# A minibinder against an NAD-dependent epimerase/dehydratase

The target was an NAD-dependent epimerase/dehydratase from Mycobacteriales, possibly a single domain of the full protein.

Target sequence: MVQESVAMIYRDNGDRWIDENSPVDHFPIAVGNHAAESNARRFGGSGQDAVVLRFGLFYGPGASNSDLIMDLARRHIGFQAGRADAYVSSIHLGDAARAVVAALGCDAGTYNIVDDQPVTKKQNVRAMAAAVNSAPWVTVPGRAALLLGDRSTSLTRSLRVSNQRFRTATNWRPEYPSVWEGYRALAQSR

The site combined the target's N-terminal strand with a largely hydrophobic helical surface, bordered by loops and charged residues. The binder was a 64-residue miniprotein.

Starting binder sequence: MKKRNAKLFFNFFFGGRQFDASFEFSDDPDVRRLEVSFSKHSKDPFFVRFIRRFVKIIKKELGL

Computed backbone of the complex, before any changes:
């Protein structure tokens, strides 16, 4: 069974950088995200800081999507969910957890929690292949994932997300600055 | 920054559906803990299992 991934609420922005002020998805699936962020802002005025964290695509130990993609890569099968030049912004689960800890000391506001170096879909396939020391013989295009309905739409967006606000607000720095480091560490831990 | 009680809100897009979790942290010496709450729509078994794993990592980082 393919386990589902977490995706960000931002609109596809091509190769342009996304910060926390960038347009968000207003489709029915995204409406709840806006409500939760509004509730957080309402609570922040009562002597508690309200901090909203927007996570990139999770990977790492316990994220079954990355395990499945790694297993496919060991079998020389790449999985590219979208155009080769579209961006994905990711976050290792350990770095995400450390960001939650750092956020306890943050001023109220909204912060993107992603690694330092968003990569293209093509680079993402290459990074996983490199981590398992295996060249792809065939790559399954993201169009095949469209048969899974609306959830494939969130995977195909180009999201080049910046973490600069959180880096400025805290001492947090990702242990895995990109999927190149993160996938390598994940492959070694298996 | 000084430690204090905090409430963090998370939005997840998971399986084509939106899910919410909130984490409450108290640094009171008598009740130091991290609590997790889900909205009613966010009780999907795969999402809950993911959040429980994530909470375990956070607790490790907090020394809980």
């Amino acid at each position: 069974m393919v386990q589902e991934s977490v995706a960000m609420i931002y609109r596809d922005n091509g190769d342009r950088w996304i910060d926390e002020n960038s347009p968000v998805d207003h489709f029915p699936i995204a409406v709840g995200n806006h409500a939760a962020e509004s509730n957080a802002r309402r609570f922040g005025g009562s002597g508690q800081d309200a901090v909203v964290l927007r996570f990139g695509l999770f990977y790492g130990p316990g994220a079954s999507n990355s395990d499945l993609i790694m297993d496919l890569a060991r079998r020389h099968i790449g999985f590219q969910a979208g155009r080769a030049d579209a961006y994905v912004s990711s976050i290792h689960l350990g770095d995400a957890a450390r960001a939650v800890v750092a956020a306890l000391g943050c001023d109220a506001g909204t912060y993107n929690i992603v690694d330092d170096q968003p990569v293209t879909k093509k680079q993402n396939v290459r990074a996983m292949a490199a981590a398992v020391n295996s060249a792809p013989w065939v790559t399954v295009p993201g169009r095949a994932a469209l048969l899974l309905g609306d959830r494939s739409t969130s995977l195909t967006r180009s999201l080049r997300v910046s973490n600069q606000r959180f880096r400025t607000a805290t001492n947090w720095r990702p242990e895995y600055p990109s999927v190149w480091e993160g996938y390598r560490a994940l492959a070694q831990s298996r | 920054m000084k430690k204090r009680n905090a409430k963090l809100f998370f939005n997840f897009f998971f399986g084509g559906r939106q899910f919410d979790a909130s984490f409450e942290f108290s640094d009171d010496p008598d009740v130091r803990r991290l609590e997790v709450s889900f909205s009613k729509h966010s009780k999907d078994p795969f999402f809950v299992r993911f959040i429980r794993r994530f909470v375990k990592i956070i607790k490790k980082e907090l020394g809980l």

At the outset, the binder's first strand presented Phe9 through Phe13 to the target, and its second strand placed Phe25 against target Leu104. Its helix lay along the target from Leu93 to Val101. All structures were computer models, and effects on binding were predicted from them rather than measured. Each variant was made from, and compared with, the best design so far.

## Phe13Leu + Phe14Val

The Phe13Leu + Phe14Val variant ranked about level with the starting design and was not kept. In the binder's first strand, leucine preserved the packing of Phe13 against target Ile29, while valine gave up only the marginal contacts of Phe14 with target Gln3 and Ser5. Neither aromatic ring appeared essential in this pose.

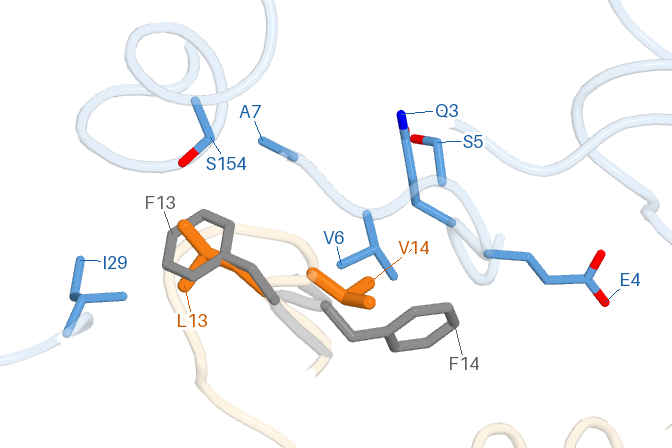
Phe13Leu + Phe14Val near target Gln3, Ser5 and Ile29, with old side chains in gray, new ones in orange and target residues in blue. Throughout, dashed lines are the polar contacts of just the one model drawn; a bond that most other predictions lack is treated as absent in the text.

## Ile58Met

Ile58Met ranked higher and was carried forward. From the binder's helix, isoleucine had rested on target Ala97 and Val100; methionine reached Val101 as well. The pose also shifted, bringing binder Lys7 and Phe9 into backbone hydrogen bonds with target Val2 and Glu4, respectively, and adding a hydrogen bond between binder Asn11 and target Glu4. The longer, unbranched side chain may have let the helix settle in a position that allowed the strands to pair.

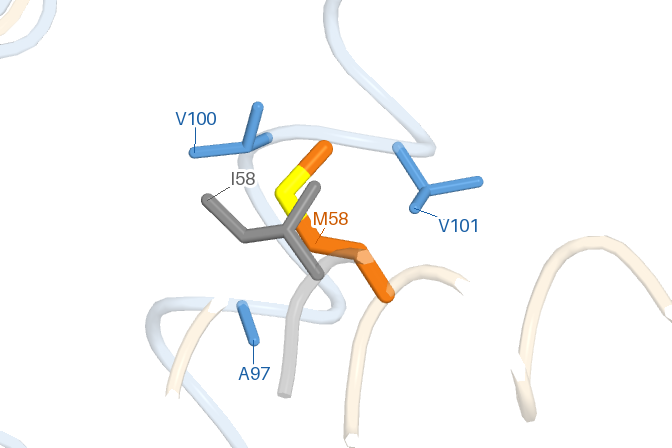
Ile58Met beside target Ala97, Val100 and Val101.

## Phe50Gly

With Phe50Gly, the design was expected to be a weaker binder. The ring had projected from the binder's helix onto target Phe58 and Leu93, whereas glycine made no lasting contact. The backbone pairing with target Val2 and Glu4 also disappeared. Losing a buried ring probably mattered, and glycine's poor helix propensity may have added to the cost.

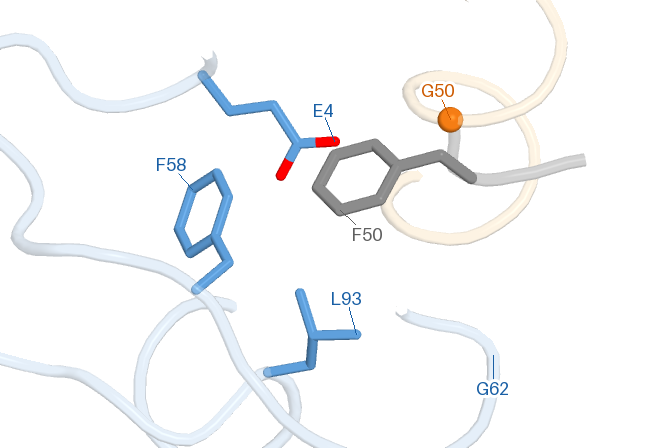
Phe50Gly with target Glu4, Phe58, Gly62 and Leu93.

## Arg53Glu + Ile57Val

Together, Arg53Glu + Ile57Val ranked higher, and both helix changes were kept. Binder Glu53 stayed against target Pro61 and Gly62, and binder Val57 against target Gly94 and Ala97, although both positions lost touch with target Leu93.

A helical turn away, binder Arg49 now lay against target Gly62, hydrogen-bonded to Ser64 and formed a salt bridge with Asp67. Replacing a neighboring positive charge with a negative one may have helped orient this arginine, but neither change was tested alone.

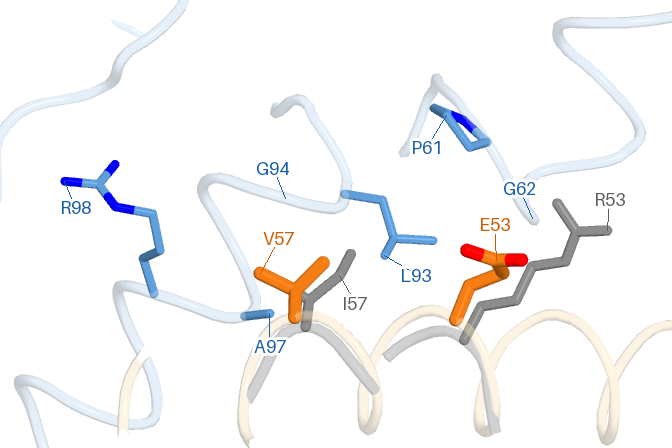
Arg53Glu + Ile57Val near target Pro61, Gly62, Leu93, Gly94 and Ala97.

## Lys3Gln + Arg49Asp

Lys3Gln + Arg49Asp ranked lower than the best design so far. Binder Asp49 lost the arginine's bonds to target Ser64 and Asp67 and only grazed Gly62. In the binder's N-terminal loop, Gln3 gave up just a faint contact with target Leu104. The charge reversal was therefore the likelier cause, since it placed one carboxylate in the neighborhood of another.

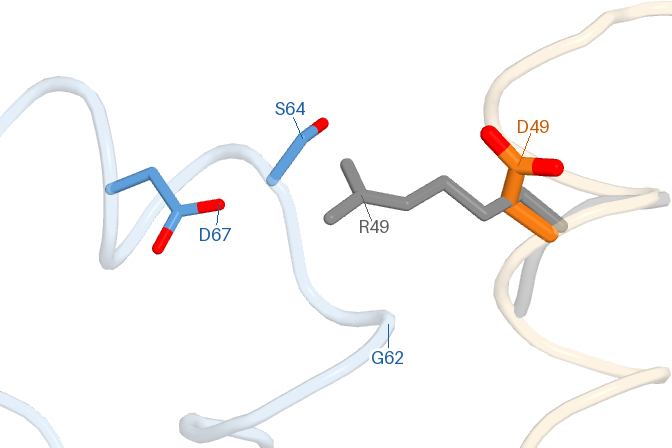
Arg49Asp opposite target Gly62, Ser64 and Asp67.

## Glu53Phe

Glu53Phe produced a variant expected to bind more weakly. The ring kept the glutamate's contact with target Pro61 but traded Gly62 for Leu93 and Gly94, and binder Arg49 lost its hydrogen bond to target Ser64. Extra hydrophobic surface brought no net benefit at this loop edge, though the contacts did not establish why.

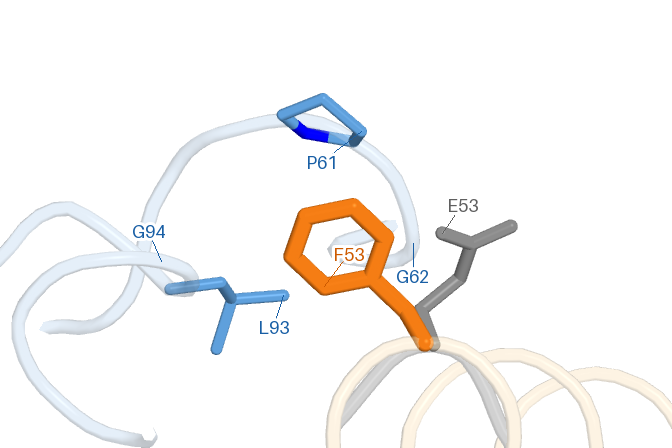
Glu53Phe among target Pro61, Gly62, Leu93 and Gly94.

## Arg49Val + Glu53Ser

The double change Arg49Val + Glu53Ser ranked lower. Binder Val49 could form neither the salt bridge with target Asp67 nor the hydrogen bond to Ser64. Binder Ser53 touched target Leu93 in place of Pro61 and Gly62. The two shorter side chains thus largely released this stretch of the target, which plausibly accounted for the result.

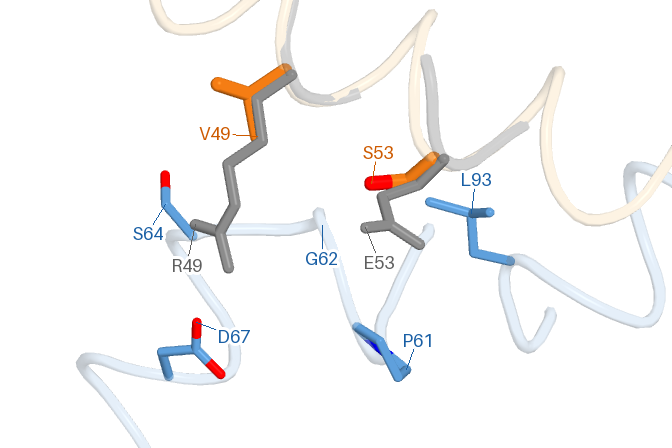
Arg49Val + Glu53Ser with target Pro61, Gly62, Ser64, Asp67 and Leu93.

## Lys3Arg + Phe54Met

Lys3Arg + Phe54Met was expected to be a much stronger binder and became the best design so far. Where binder Lys3 had only brushed target Leu104, arginine packed against it and made a backbone-to-backbone hydrogen bond. It also formed a salt bridge with target Asp49 and hydrogen bonds to the backbone of target Ala103, Leu104 and Cys106. A guanidinium group, with its several donors, suits the exposed carbonyls at the end of a helix.

Binder Met54 retained the phenylalanine's packing on target Leu93, Ala96 and Ala97 but left Val100, which binder Phe10 now touched again. Binder Glu53 also reached target Leu93. The arginine network was the most conspicuous gain, although this repacking may have contributed too.

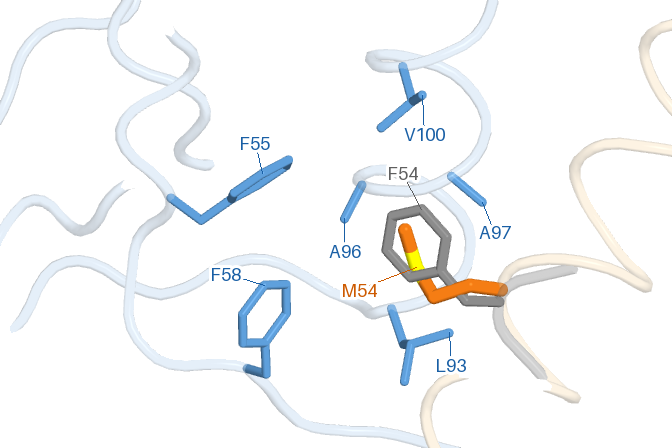
Phe54Met against target Leu93, Ala96, Ala97 and Val100.

## Met1Ser + Arg49Lys

The variant carrying Met1Ser + Arg49Lys ranked lower. At the binder's N-terminus, serine skimmed target Leu104 just as methionine had. Binder Lys49 preserved the contact with target Gly62 and the salt bridge with Asp67, but not the hydrogen bond to Ser64. Lysine may have been an imperfect substitute for arginine, or the terminal change may have carried a cost that the contacts did not reveal.

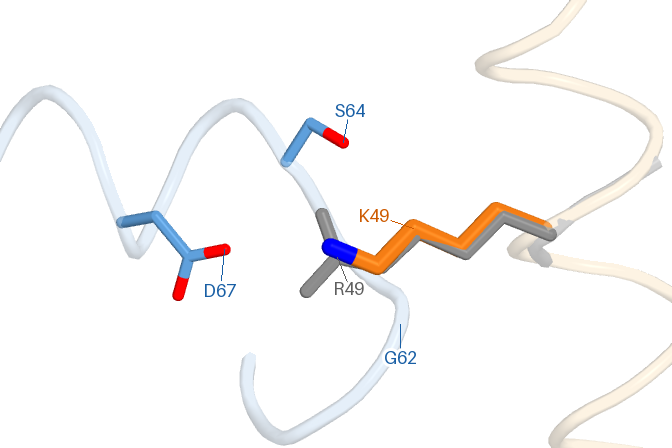
Arg49Lys beside target Gly62, Ser64 and Asp67.

## Glu61Phe + Leu62Gly

Glu61Phe + Leu62Gly ranked far lower, and the complex could not be modeled reliably. Beforehand, binder Glu61 had lain against target Arg98 and Val101, with binder Leu62 also covering Val101. The changes removed an acid near a positive charge and an aliphatic side chain from the end of the binder's helix. Either could have loosened it, but the uncertain pose left the cause open.

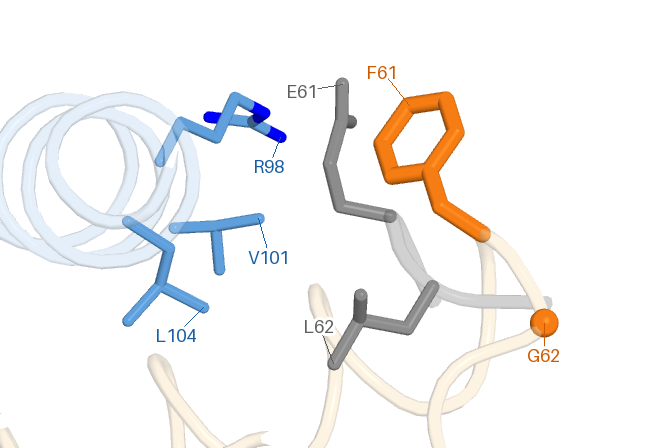
Glu61Phe + Leu62Gly with target Arg98, Val101 and Leu104.

## Arg3Lys + Lys7Glu

After Arg3Lys + Lys7Glu, much weaker binding was expected. Binder Lys3 still formed a salt bridge with target Asp49 but lost the hydrogen bonds to Ala103, Leu104 and Cys106. In the binder's first strand, Glu7 kept the backbone pairing with target Val2. This suggested that positive charge alone was not enough at position 3, although the new acid, close to an acidic target strand, may have shared the blame.

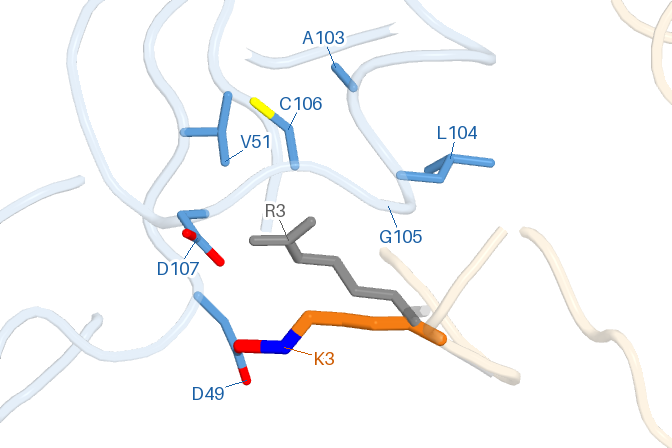
Arg3Lys near target Asp49, Ala103, Leu104 and Cys106.

## Phe9Lys + Met54Phe

Combining Phe9Lys + Met54Phe lowered the ranking. Binder Lys9 maintained the packing on target Met1 and the backbone hydrogen bonds along Val2 to Glu4. The restored binder Phe54 reached target Val100 again, while binder Phe10 lost contact with both Val100 and Phe55 of the target. The larger ring may have crowded Phe10 in this pose, but its effect could not be separated from that of the lysine.

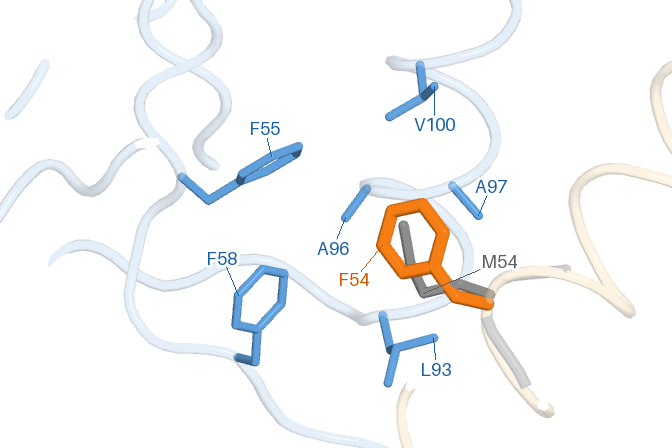
Met54Phe with target Phe55, Leu93, Ala96, Ala97 and Val100.

## Met1Gly

The single change Met1Gly ranked far lower. Binder Met1 had made only glancing contact with target Leu104, so its direct contribution hardly explained the drop. Elsewhere, binder Leu8 gained contact with target Leu104, but binder Arg3 lost its hydrogen bond to target Ala103 and its backbone pairing with Leu104. Binder Phe9 also lost its bond to target Gln3. A more flexible terminus may have unsettled the loop that held the arginine.

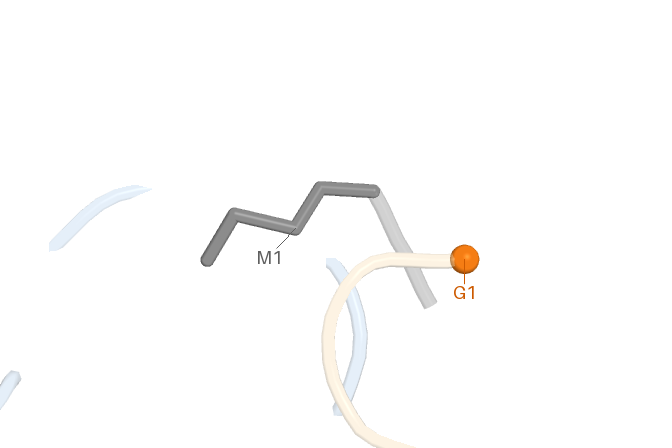
Met1Gly with the old binder laid onto the new pose and no target residue near enough to draw.

## Arg3Phe + Leu8Glu

Arg3Phe + Leu8Glu was expected to be a far weaker binder, and no trustworthy pose emerged. Phenylalanine lacked the charge and donors that binder Arg3 had offered target Asp49 and the backbone around Leu104. Glutamate introduced a charge where binder Leu8 had packed against target Val2. Both were plausible liabilities, though neither could be confirmed from the model.

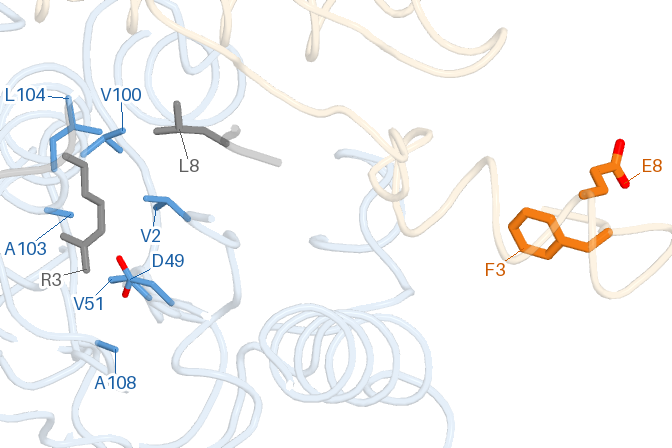
Arg3Phe + Leu8Glu laid onto the earlier design's pose, near target Val2, Asp49, Ala103 and Leu104.

## Phe46Lys

Phe46Lys left the ranking essentially unchanged and was not adopted. From the binder's helix, lysine lay against target Ser64 as the ring had, perhaps using its aliphatic stem. Binder Arg49 lost its hydrogen bond to that serine without evident penalty, suggesting that this bond alone did not explain the earlier results at positions 49 and 53.

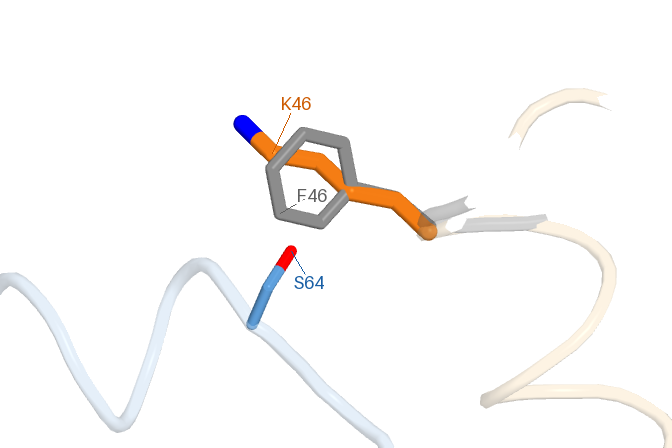
Phe46Lys next to target Ser64.

## Phe25Val + Phe46Asn

With Phe25Val + Phe46Asn, the design ranked far lower. Val25, in the binder's second strand, still touched target Leu104. Binder Asn46 scarcely reached target Gly62 and Ser64, and binder Arg49 again lost its bond to Ser64. These modest differences did not explain so large a fall. The smaller valine may have left a cavity, and asparagine generally favors helices less than lysine or phenylalanine does.

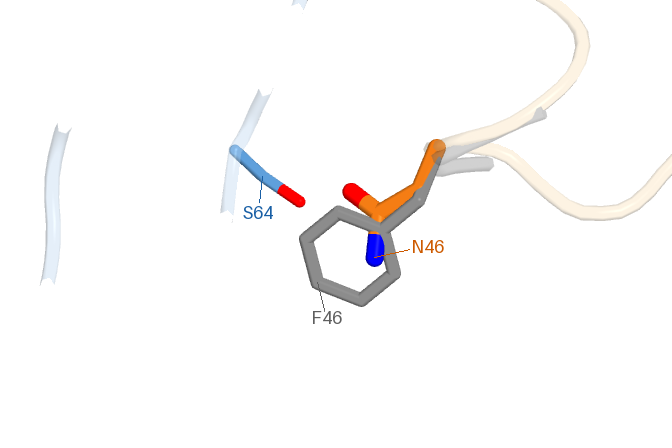
Phe46Asn near target Ser64.

## Phe12Thr

Phe12Thr was expected to weaken binding. In the binder's first strand, the ring had rested on target Glu4 and Phe58, whereas threonine barely reached Glu4. Neighboring binder Phe13 also lost its packing against target Gly32 and Asn33. A small polar residue was probably unable to span the gap between the target's strand and its hydrophobic surface.

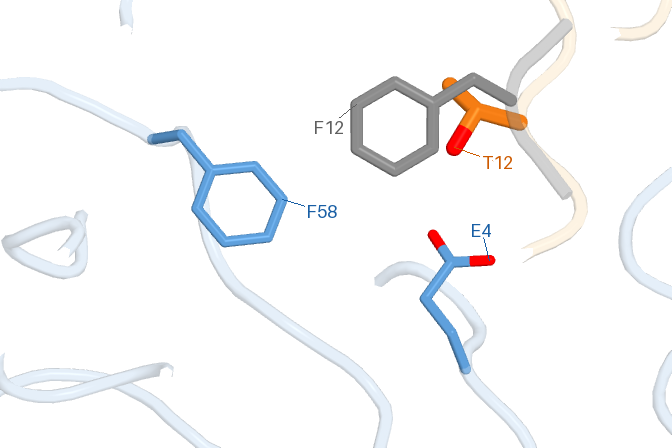
Phe12Thr with target Glu4 and Phe58.

## Arg3Phe + Lys7Met

The Arg3Phe + Lys7Met variant ranked lower. Binder Phe3 packed against target Leu104 but made none of the arginine's polar contacts, while binder Met7 preserved the backbone bond with target Val2. The lost network was the likelier cause. The drop was smaller than when Arg3Phe accompanied Leu8Glu, hinting that an acid at binder position 8 carried its own cost.

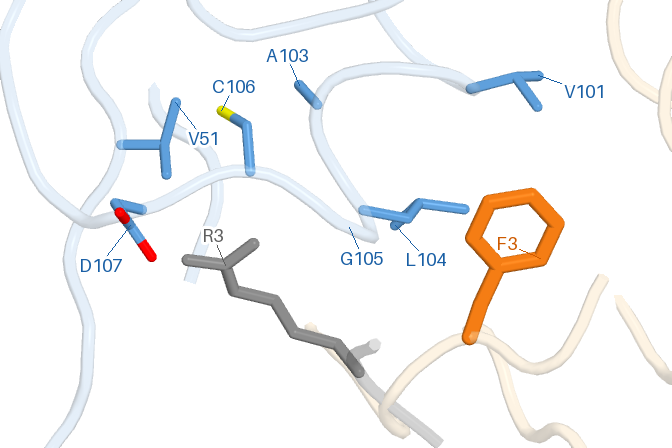
Arg3Phe beside target Ala103, Leu104 and Cys106.

## The final design

The best design overall carried Lys3Arg + Arg53Glu + Phe54Met + Ile57Val + Ile58Met. It ranked far higher than the starting design, and its interface was predicted with confidence.

Final binder sequence: MKRRNAKLFFNFFFGGRQFDASFEFSDDPDVRRLEVSFSKHSKDPFFVRFIREMVKVMKKELGL

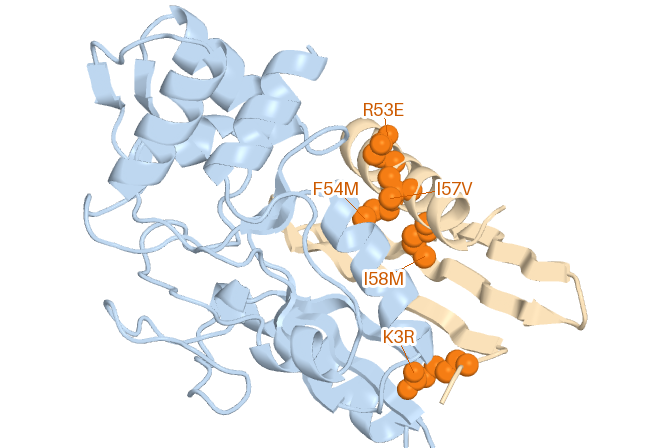
The whole final complex, with the target in pale blue, the binder in pale orange and side chains that differ from the start as orange spheres.

## What the target wants from a binder

The predictions favored a hydrophobic center flanked by arginine anchors. Binder Arg3 engaged both target Asp49 and the backbone around Leu104, while binder Arg49 paired with target Asp67. Every variant that replaced either arginine ranked lower, even with lysine, although each also carried a second change.

In the center, the models favored large rings at binder positions 12 and 50, against target Phe58, and flexible methionine at binder position 58, against target Ala97, Val100 and Val101. Binder Glu53, Met54 and Val57 belonged to favored pairs of changes. Binder positions 7 and 9 paired with the target's N-terminal strand through their backbones, and binder positions 13, 14 and 46 each tolerated a nonaromatic replacement.

The predictions argued against glycine at binder positions 1 and 50, threonine at 12 and phenylalanine at 53. Less directly, paired changes cautioned against an acid at binder position 8, shrinking Phe25 and Phe46 together, or replacing Glu61 and Leu62 at the end of the binder's helix.